# Reshaping a nanobody against single-stranded DNA-binding protein

The starting design is a nanobody modelled against single-stranded DNA-binding protein, sitting mainly on the target's strands.

Target sequence: MKERITIVGNVAATPELRRMPSGDAVVSFRVGVTERRQDRQTSQWVDGRTSWYRVSAYRGLAENIHRSIGSGERVFVSGRFSLQEWETDTKKGVSAEIEAEAVGHDLRWGTTVYTRTGARSEDSAGHDASHPAGPVDDDGWAAPGAVGEEARVGATPF

Starting nanobody: QVQLQESGGGLVQTGGSLRLSCKASGRTSSLYAMAWSRQAPGKQREFVASISLSDGTKYYSGSVKGRFTVSRDNAKETVYLQMNDLKPEDSAVYYCAASDWKEPFFGPAVYLYWGRGTQVTVSS

Modelled complex:
Amino acid sequence: MKERITIVGNVAATPELRRMPSGDAVVSFRVGVTERRQDRQTSQWVDGRTSWYRVSAYRGLAENIHRSIGSGERVFVSGRFSLQEWETDTKKGVSAEIEAEAVGHDLRWGTTVYTRTGARSEDSAGHDASHPAGPVDDDGWAAPGAVGEEARVGATPF
Amino acid sequence: QVQLQESGGGLVQTGGSLRLSCKASGRTSSLYAMAWSRQAPGKQREFVASISLSDGTKYYSGSVKGRFTVSRDNAKETVYLQMNDLKPEDSAVYYCAASDWKEPFFGPAVYLYWGRGTQVTVSS
């Protein structure tokens, strides 16, 4: 079983959405987590090492990430973590990878406007009550359907 | 869009060799990388090797470096995995995958196209 991790960092390039032949959405993007350190010589805070994570997500979460998250934005990511060692003829490295289960903006640096997935498609003529829009991932009582979870179980994370 | 077909799997004794092939067809001009992964029963899928279609750079997992070689034949749109010095732990279903993402990558999410897999069984 892969370990779980939560990171907070900055999105590199804008997440790109792709569709598998099955029609399922997938997104992949990099998040950089940069350490801040105090320089012993100057007492100034400087950037230290940056750890790069490749983040992926599927179906509904992928679509929401694509519509919500842009380059440079600060996010938290929670999900299944793995390390992939790799080698070429000249270099060795390790790729840190997260299959995301949750992604959100880090509100320390900005605000957001929340729209529940599917809420507007559920607003029919004559429907007066607004649906609740929670600040966290709601389960089935007010949340959009679980289409992503069903397909994720049957689809390849591989 | 893109279809991948693996071949070359089979049964082989420890220390033996196999060569897997993966032929890509369809809209292959958009591809930037092709890769091999494998999955043994009860285990998670793992990266084996990949090749960049733009510059030919070859990447290997540490577990196969020095024993396996990925290569390509662009005229036939085919990628190969030469597997030498096979061990029982190499037994798995081997999958070919292809990506239209520009970055080199080792995780499954950037590989949008997958073959059906070919079984490799290494007996002791």

Numbering runs sequentially along each chain, not by an antibody scheme. The binder's CDR3 loop supplies most of the contacts, with salt bridges from Asp100 to the target's Arg18 and from Glu103 to its Arg54. CDR2 and nearby framework residues rest along the target's Gln84 to Thr88.

Every structure and effect described here is a computer prediction, and no binding was measured. Each round makes one or more swaps in the reference, the best design up to that point.

## Round 1

Does changing tryptophan 101 to proline damage predicted binding? It does, and the reference stays.

The binder's Trp101, in CDR3, lies against the target's Glu16, Arg18 and Ser28. With proline, the binder cannot be placed reliably. Proline offers little surface and restricts the backbone, and either could unsettle the loop.

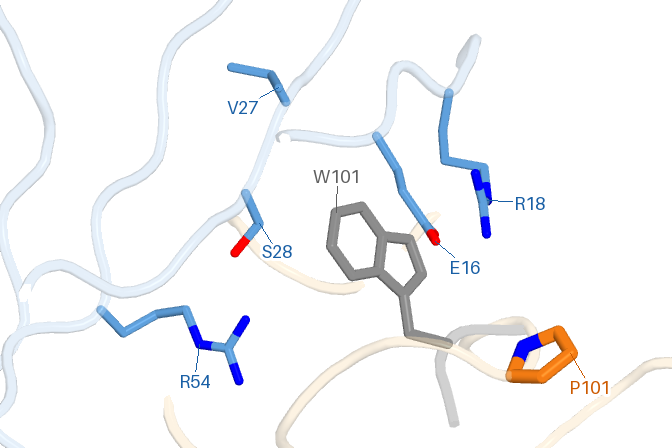
Tryptophan 101 to proline, overlaid on the earlier pose near the target's Glu16, Arg18 and Ser28, with the old side chain gray, the new one orange and target residues blue. Throughout, dashed lines are the polar contacts of just the one model drawn; the discussion ignores those that don't recur across predictions.

## Round 2

After threonine 57 to serine, how does the binder compare with the reference? It is predicted to bind worse.

The binder's Thr57, in CDR2, only grazes the target's Thr88, yet removing its methyl group leaves the pose uncertain. So faint a contact does not explain the loss.

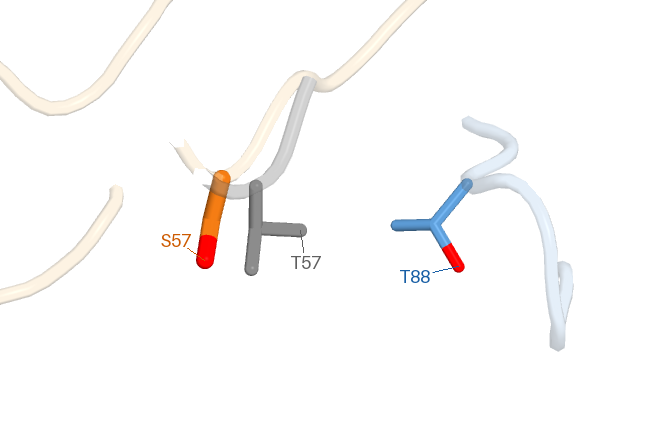
Threonine 57 to serine, beside the target's Thr88.

## Round 3

Is a variant with tryptophan 101 to aspartate, glutamate 103 to tryptophan and proline 108 to asparagine worse than the reference? Yes, it is far worse in the prediction.

These CDR3 swaps remove the ring on the target's Glu16, Arg18 and Ser28, the charge paired with its Arg54, and a proline brushing its Tyr58. No dependable pose emerges, and the blame cannot be divided among them.

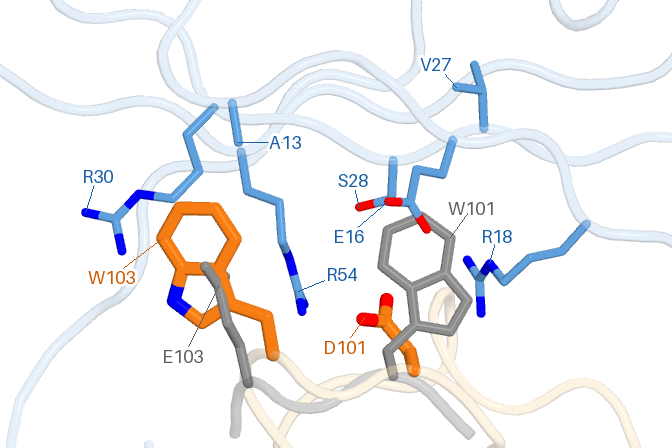
Tryptophan 101 to aspartate and glutamate 103 to tryptophan, near the target's Glu16, Arg18, Ser28 and Arg54.

## Round 4

Do phenylalanine 106 to methionine, glycine 107 to alanine and tyrosine 113 to glycine together harm binding? They do, and predicted binding suffers badly.

In the reference, the binder's Phe106 nestles against the target's Gln84, Trp86 and Ser95. Its Gly107 makes a backbone hydrogen bond to the target's Glu97, and its Tyr113 covers the target's Pro21. The variant finds no clear placement. Losing the rings or stiffening the loop at the glycine could each contribute.

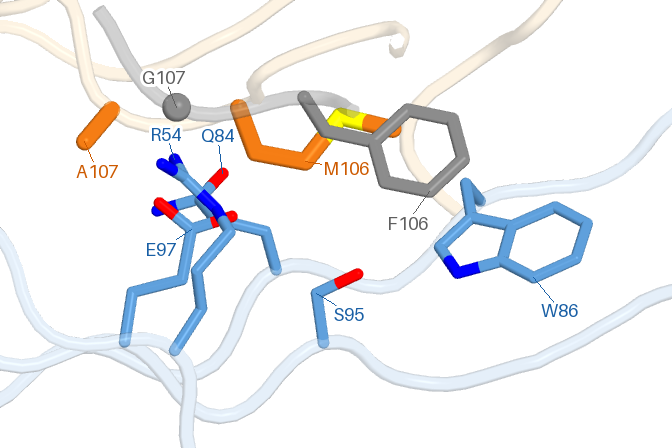
Phenylalanine 106 to methionine and glycine 107 to alanine, near the target's Gln84, Trp86, Ser95 and Glu97.

## Round 5

With phenylalanine 105 changed to alanine, how does the binder compare? It is predicted to bind better and becomes the reference.

The binder's Phe105 leans on the target's Arg54, and Ala105 keeps that contact with just a methyl group. The ring seems dispensable and may crowd the loop, though the contacts alone do not account for the gain.

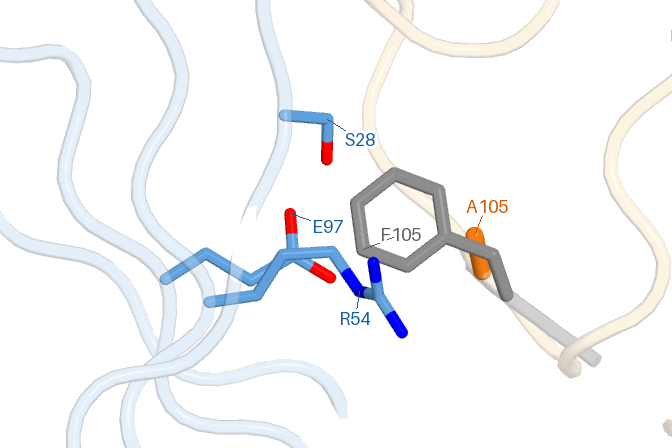
Phenylalanine 105 to alanine, beside the target's Arg54.

## Round 6

Is the tyrosine 113 to isoleucine variant a worse binder than the reference? Yes, it is computed to be worse.

The binder's Tyr113 rests on Pro21 in a target loop, while the isoleucine variant has no trustworthy pose. Aromatic faces stack well on proline rings, which a branched side chain probably cannot imitate.

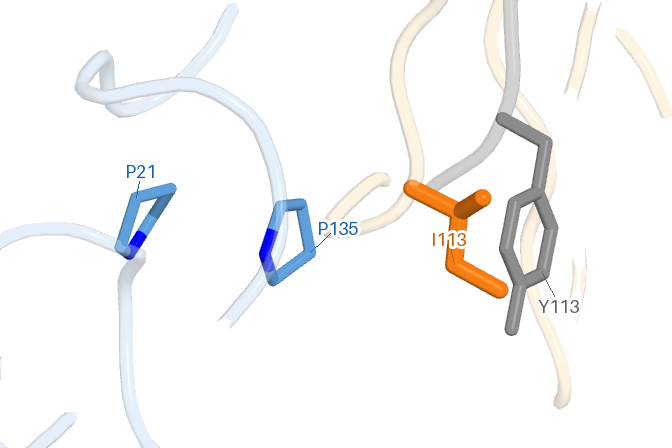
Tyrosine 113 to isoleucine, near the target's Pro21.

## Round 7

Does tryptophan 101 to phenylalanine weaken binding? It doesn't; predicted binding improves, and the swap is carried forward.

In the reference, the binder's Trp101 contacts the target's Arg18 and Ser28. Phe101 also reaches Glu16, Val26 and Val27. Nearby, the binder's Asp100 and Lys102 gain backbone hydrogen bonds to the target's Arg18 and Glu16 respectively, and its Leu112 meets the target's Met20. The smaller ring appears to seat more closely, drawing the loop onto the strands.

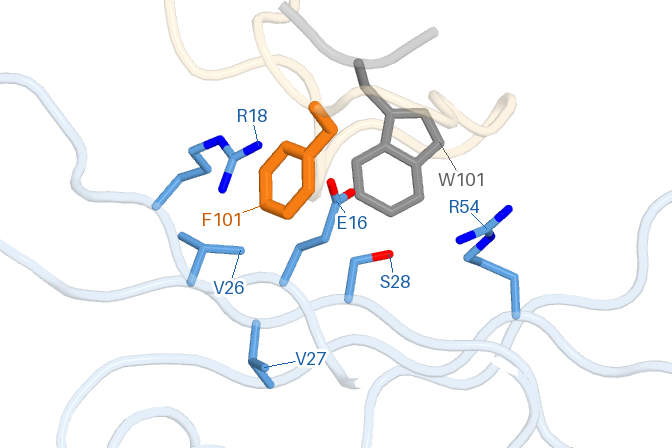
Tryptophan 101 to phenylalanine, among the target's Glu16, Arg18, Val26, Val27 and Ser28.

## Round 8

Following phenylalanine 101 to serine, how does the binder fare? It is expected to bind worse than the reference.

The binder's Ser101 scarcely reaches the target's Arg18 and leaves the rest of the ring's patch uncovered. The backbone hydrogen bonds from the binder's Asp100 and Lys102 vanish too, suggesting that the ring holds its neighbours in place.

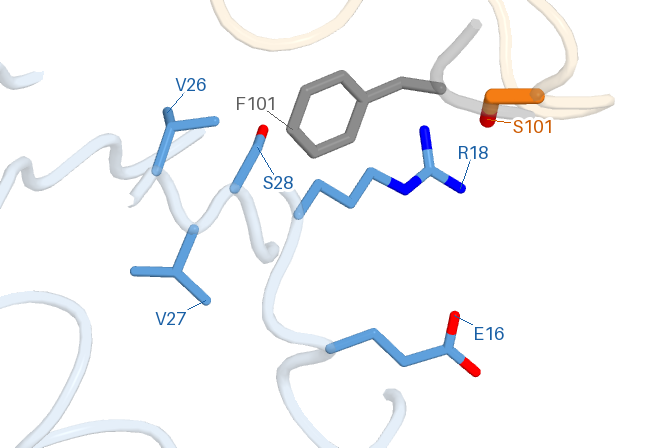
Phenylalanine 101 to serine, near the target's Glu16, Arg18, Val26, Val27 and Ser28.

## Round 9

Is the tyrosine 59 to lysine variant worse than the reference? No, it is about equivalent in the prediction, so the reference is unchanged.

The binder's Tyr59, in CDR2, lies on the target's Trp86 and Thr88. Lys59 keeps only the Trp86 contact, and the pose shifts. Lysine's long carbon chain may partly stand in for the ring.

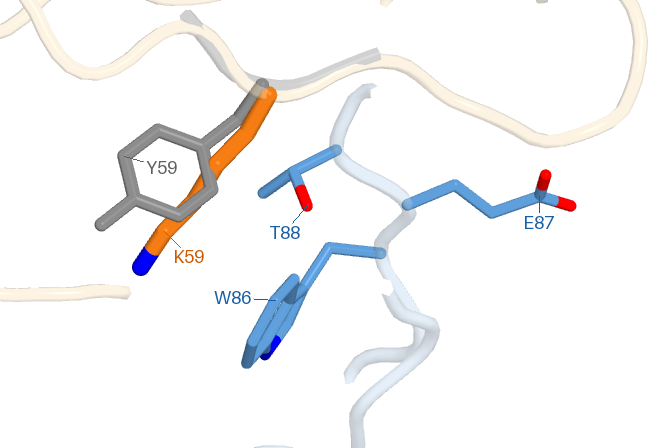
Tyrosine 59 to lysine, with the old binder overlaid on the new pose, by the target's Trp86, Glu87 and Thr88.

## Round 10

Do aspartate 100 to glutamate, alanine 109 to proline and valine 110 to phenylalanine hurt binding? They don't; predicted binding improves greatly, and all three enter the reference.

The binder's Val110 only skims the target's Ser28, whereas Phe110 spreads across Ser28, Arg54, Val55, Ser56 and Glu97. Pro109 replaces alanine's glancing contacts with packing against the target's Tyr58 and Glu99. Glu100 keeps the packing and backbone hydrogen bond with the target's Arg18, but not the salt bridge.

Elsewhere, the binder's Pro104 gains a backbone hydrogen bond to the target's Arg54, while its Glu103 now forms a salt bridge with Arg30 instead of Arg54. The binder's Lys102 loses its bond to the target's Glu16, and its Leu112 leaves Met20. Fuller coverage of the strands plausibly outweighs these losses, but no swap can be credited alone.

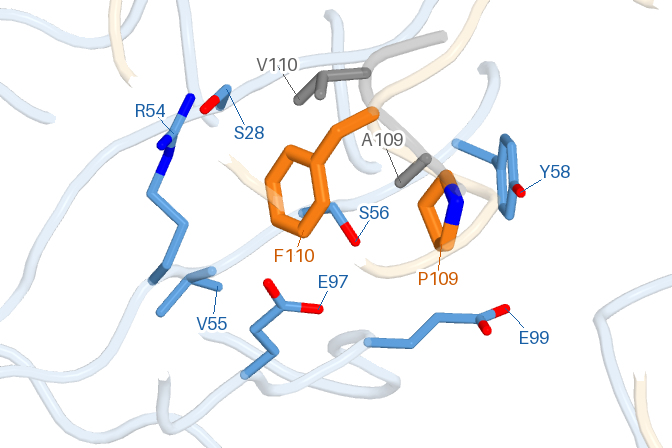
Valine 110 to phenylalanine and alanine 109 to proline, against the target's Ser28, Arg54, Ser56, Tyr58, Glu97 and Glu99.

## Round 11

After glutamate 103 to tyrosine, proline 109 to tyrosine and leucine 112 to tryptophan, how does the binder compare? It is predicted to bind far worse than the reference.

The binder's Tyr103 keeps the backbone hydrogen bond to the target's Arg54 but trades the Arg30 salt bridge for contact with Glu16. Its Tyr109 still touches the target's Glu99, with a backbone hydrogen bond replacing the packing on Tyr58. Its Trp112 adds the target's Met20 to Arg18 and Val26. The lost charge pair or proline's lost rigidity may matter more than the added contacts, though neither is isolated.

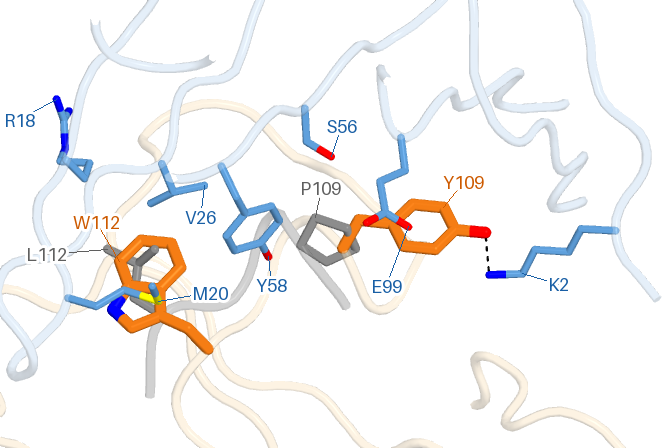
Proline 109 to tyrosine and leucine 112 to tryptophan, near the target's Arg18, Met20, Val26, Tyr58 and Glu99.

## Round 12

Is the phenylalanine 101 to tyrosine variant worse at binding? Yes, it is computed to be far worse.

The binder's Phe101 fits among the target's Glu16, Arg18, Val26, Val27 and Ser28, and one added hydroxyl leaves no convincing pose. Since the larger tryptophan fits here in earlier designs, bulk alone is an unlikely cause. The ring's tip may have no room or partner for a polar group.

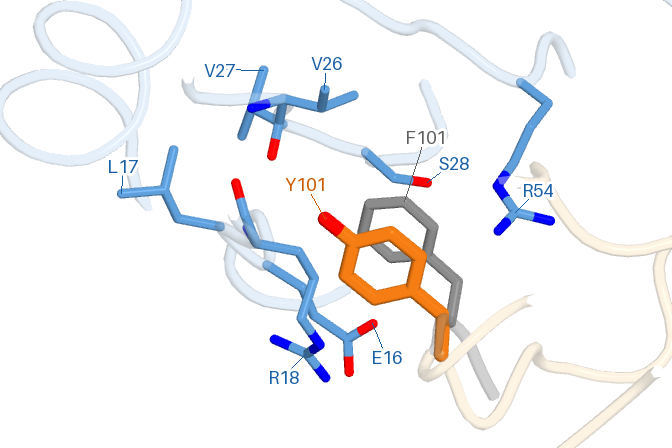
Phenylalanine 101 to tyrosine, overlaid on the earlier pose near the target's Glu16, Arg18, Val26, Val27 and Ser28.

## Round 13

Does phenylalanine 101 to aspartate impair binding? It does; modelled binding falls.

The binder's Asp101 exchanges the ring's packing for a hydrogen bond to the target's Ser28 and a salt bridge with its Arg54. The binder's Pro109 gains a backbone hydrogen bond to the target's Tyr58, but its Glu100 no longer leans on Arg18. The new polar links apparently cannot replace the buried nonpolar surface.

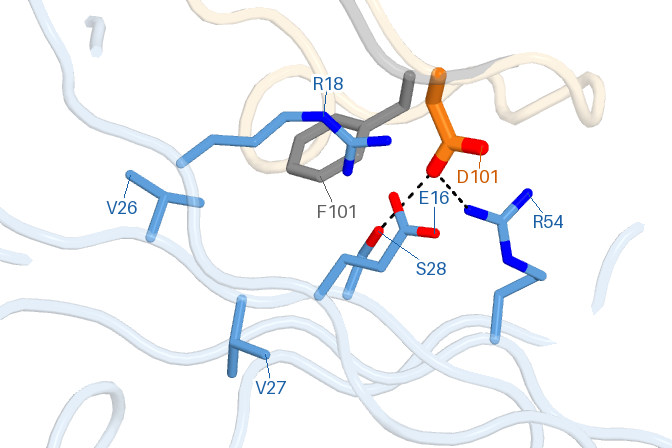
Phenylalanine 101 to aspartate, near the target's Arg18, Ser28 and Arg54.

## Round 14

With phenylalanine 106 changed to tyrosine, how does the binder compare with the reference? It is expected to bind far worse.

The binder's Phe106 sits against the target's Gln84, Trp86 and Ser95, with a backbone hydrogen bond to Glu97. With tyrosine, the placement becomes unreliable. The hydroxyl may clash, or be buried without a partner.

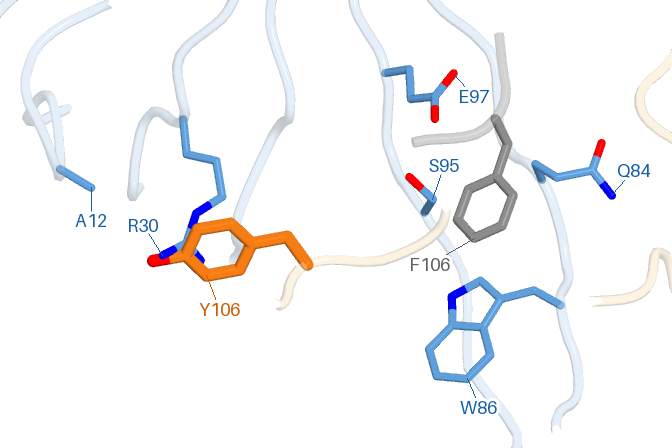
Phenylalanine 106 to tyrosine, overlaid on the earlier pose near the target's Gln84, Trp86, Ser95 and Glu97.

## Round 15

Is a variant with phenylalanine 106 to tyrosine, proline 109 to aspartate and phenylalanine 110 to arginine worse? Yes, the prediction is far worse, with no credible pose.

Charges replace the binder's proline beside the target's Glu99 and its ring beside the target's Arg54, where like charges could repel. However, Tyr106 alone already causes a large predicted loss, so the effect of the other swaps is unknown.

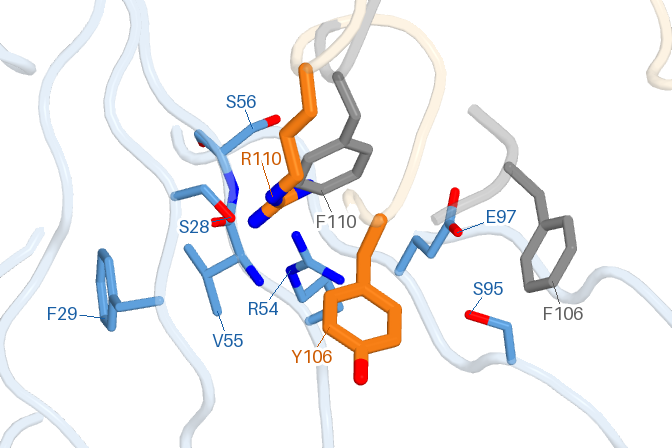
Phenylalanine 106 to tyrosine and phenylalanine 110 to arginine, overlaid on the earlier pose near the target's Ser28, Arg54, Ser95 and Glu97.

## The resulting design

The best design comes from round 10 and carries Glu100, Phe101, Ala105, Pro109 and Phe110. It has a confidently modelled interface and is predicted to bind far better than the start.

Final sequence: QVQLQESGGGLVQTGGSLRLSCKASGRTSSLYAMAWSRQAPGKQREFVASISLSDGTKYYSGSVKGRFTVSRDNAKETVYLQMNDLKPEDSAVYYCAASEFKEPAFGPPFYLYWGRGTQVTVSS

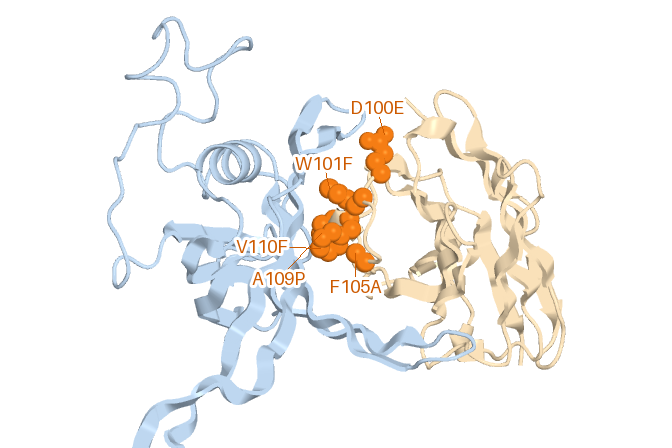
The whole final complex, with the target pale blue, the binder pale orange and side chains that differ from the start as orange spheres.

## What does this target want from a binder?

The predictions favor a CDR3 that lays nonpolar rings on the target's strands. Binder position 101 does best with phenylalanine, on the patch around the target's Arg18 and Val26, and position 106 with phenylalanine beside its Trp86. Phe110 and Pro109 cover the target's Arg54 to Tyr58 stretch, although their support comes jointly with Glu100.

Around these, the models favor a small side chain at binder position 105, tyrosine at 113 over the target's Pro21, and threonine at 57. Backbone hydrogen bonds to the target's Arg18, Arg54, Glu87 and Glu97, and the salt bridge from the binder's Glu103 to Arg30, complete the modelled fit. Binder position 59 tolerates lysine.

The predictions argue against tyrosine at 101 or 106, against proline, serine or aspartate at 101, and against enlarging 103, 109 and 112 together. On this surface, they appear to reward a close fit more than extra bulk or an extra salt bridge.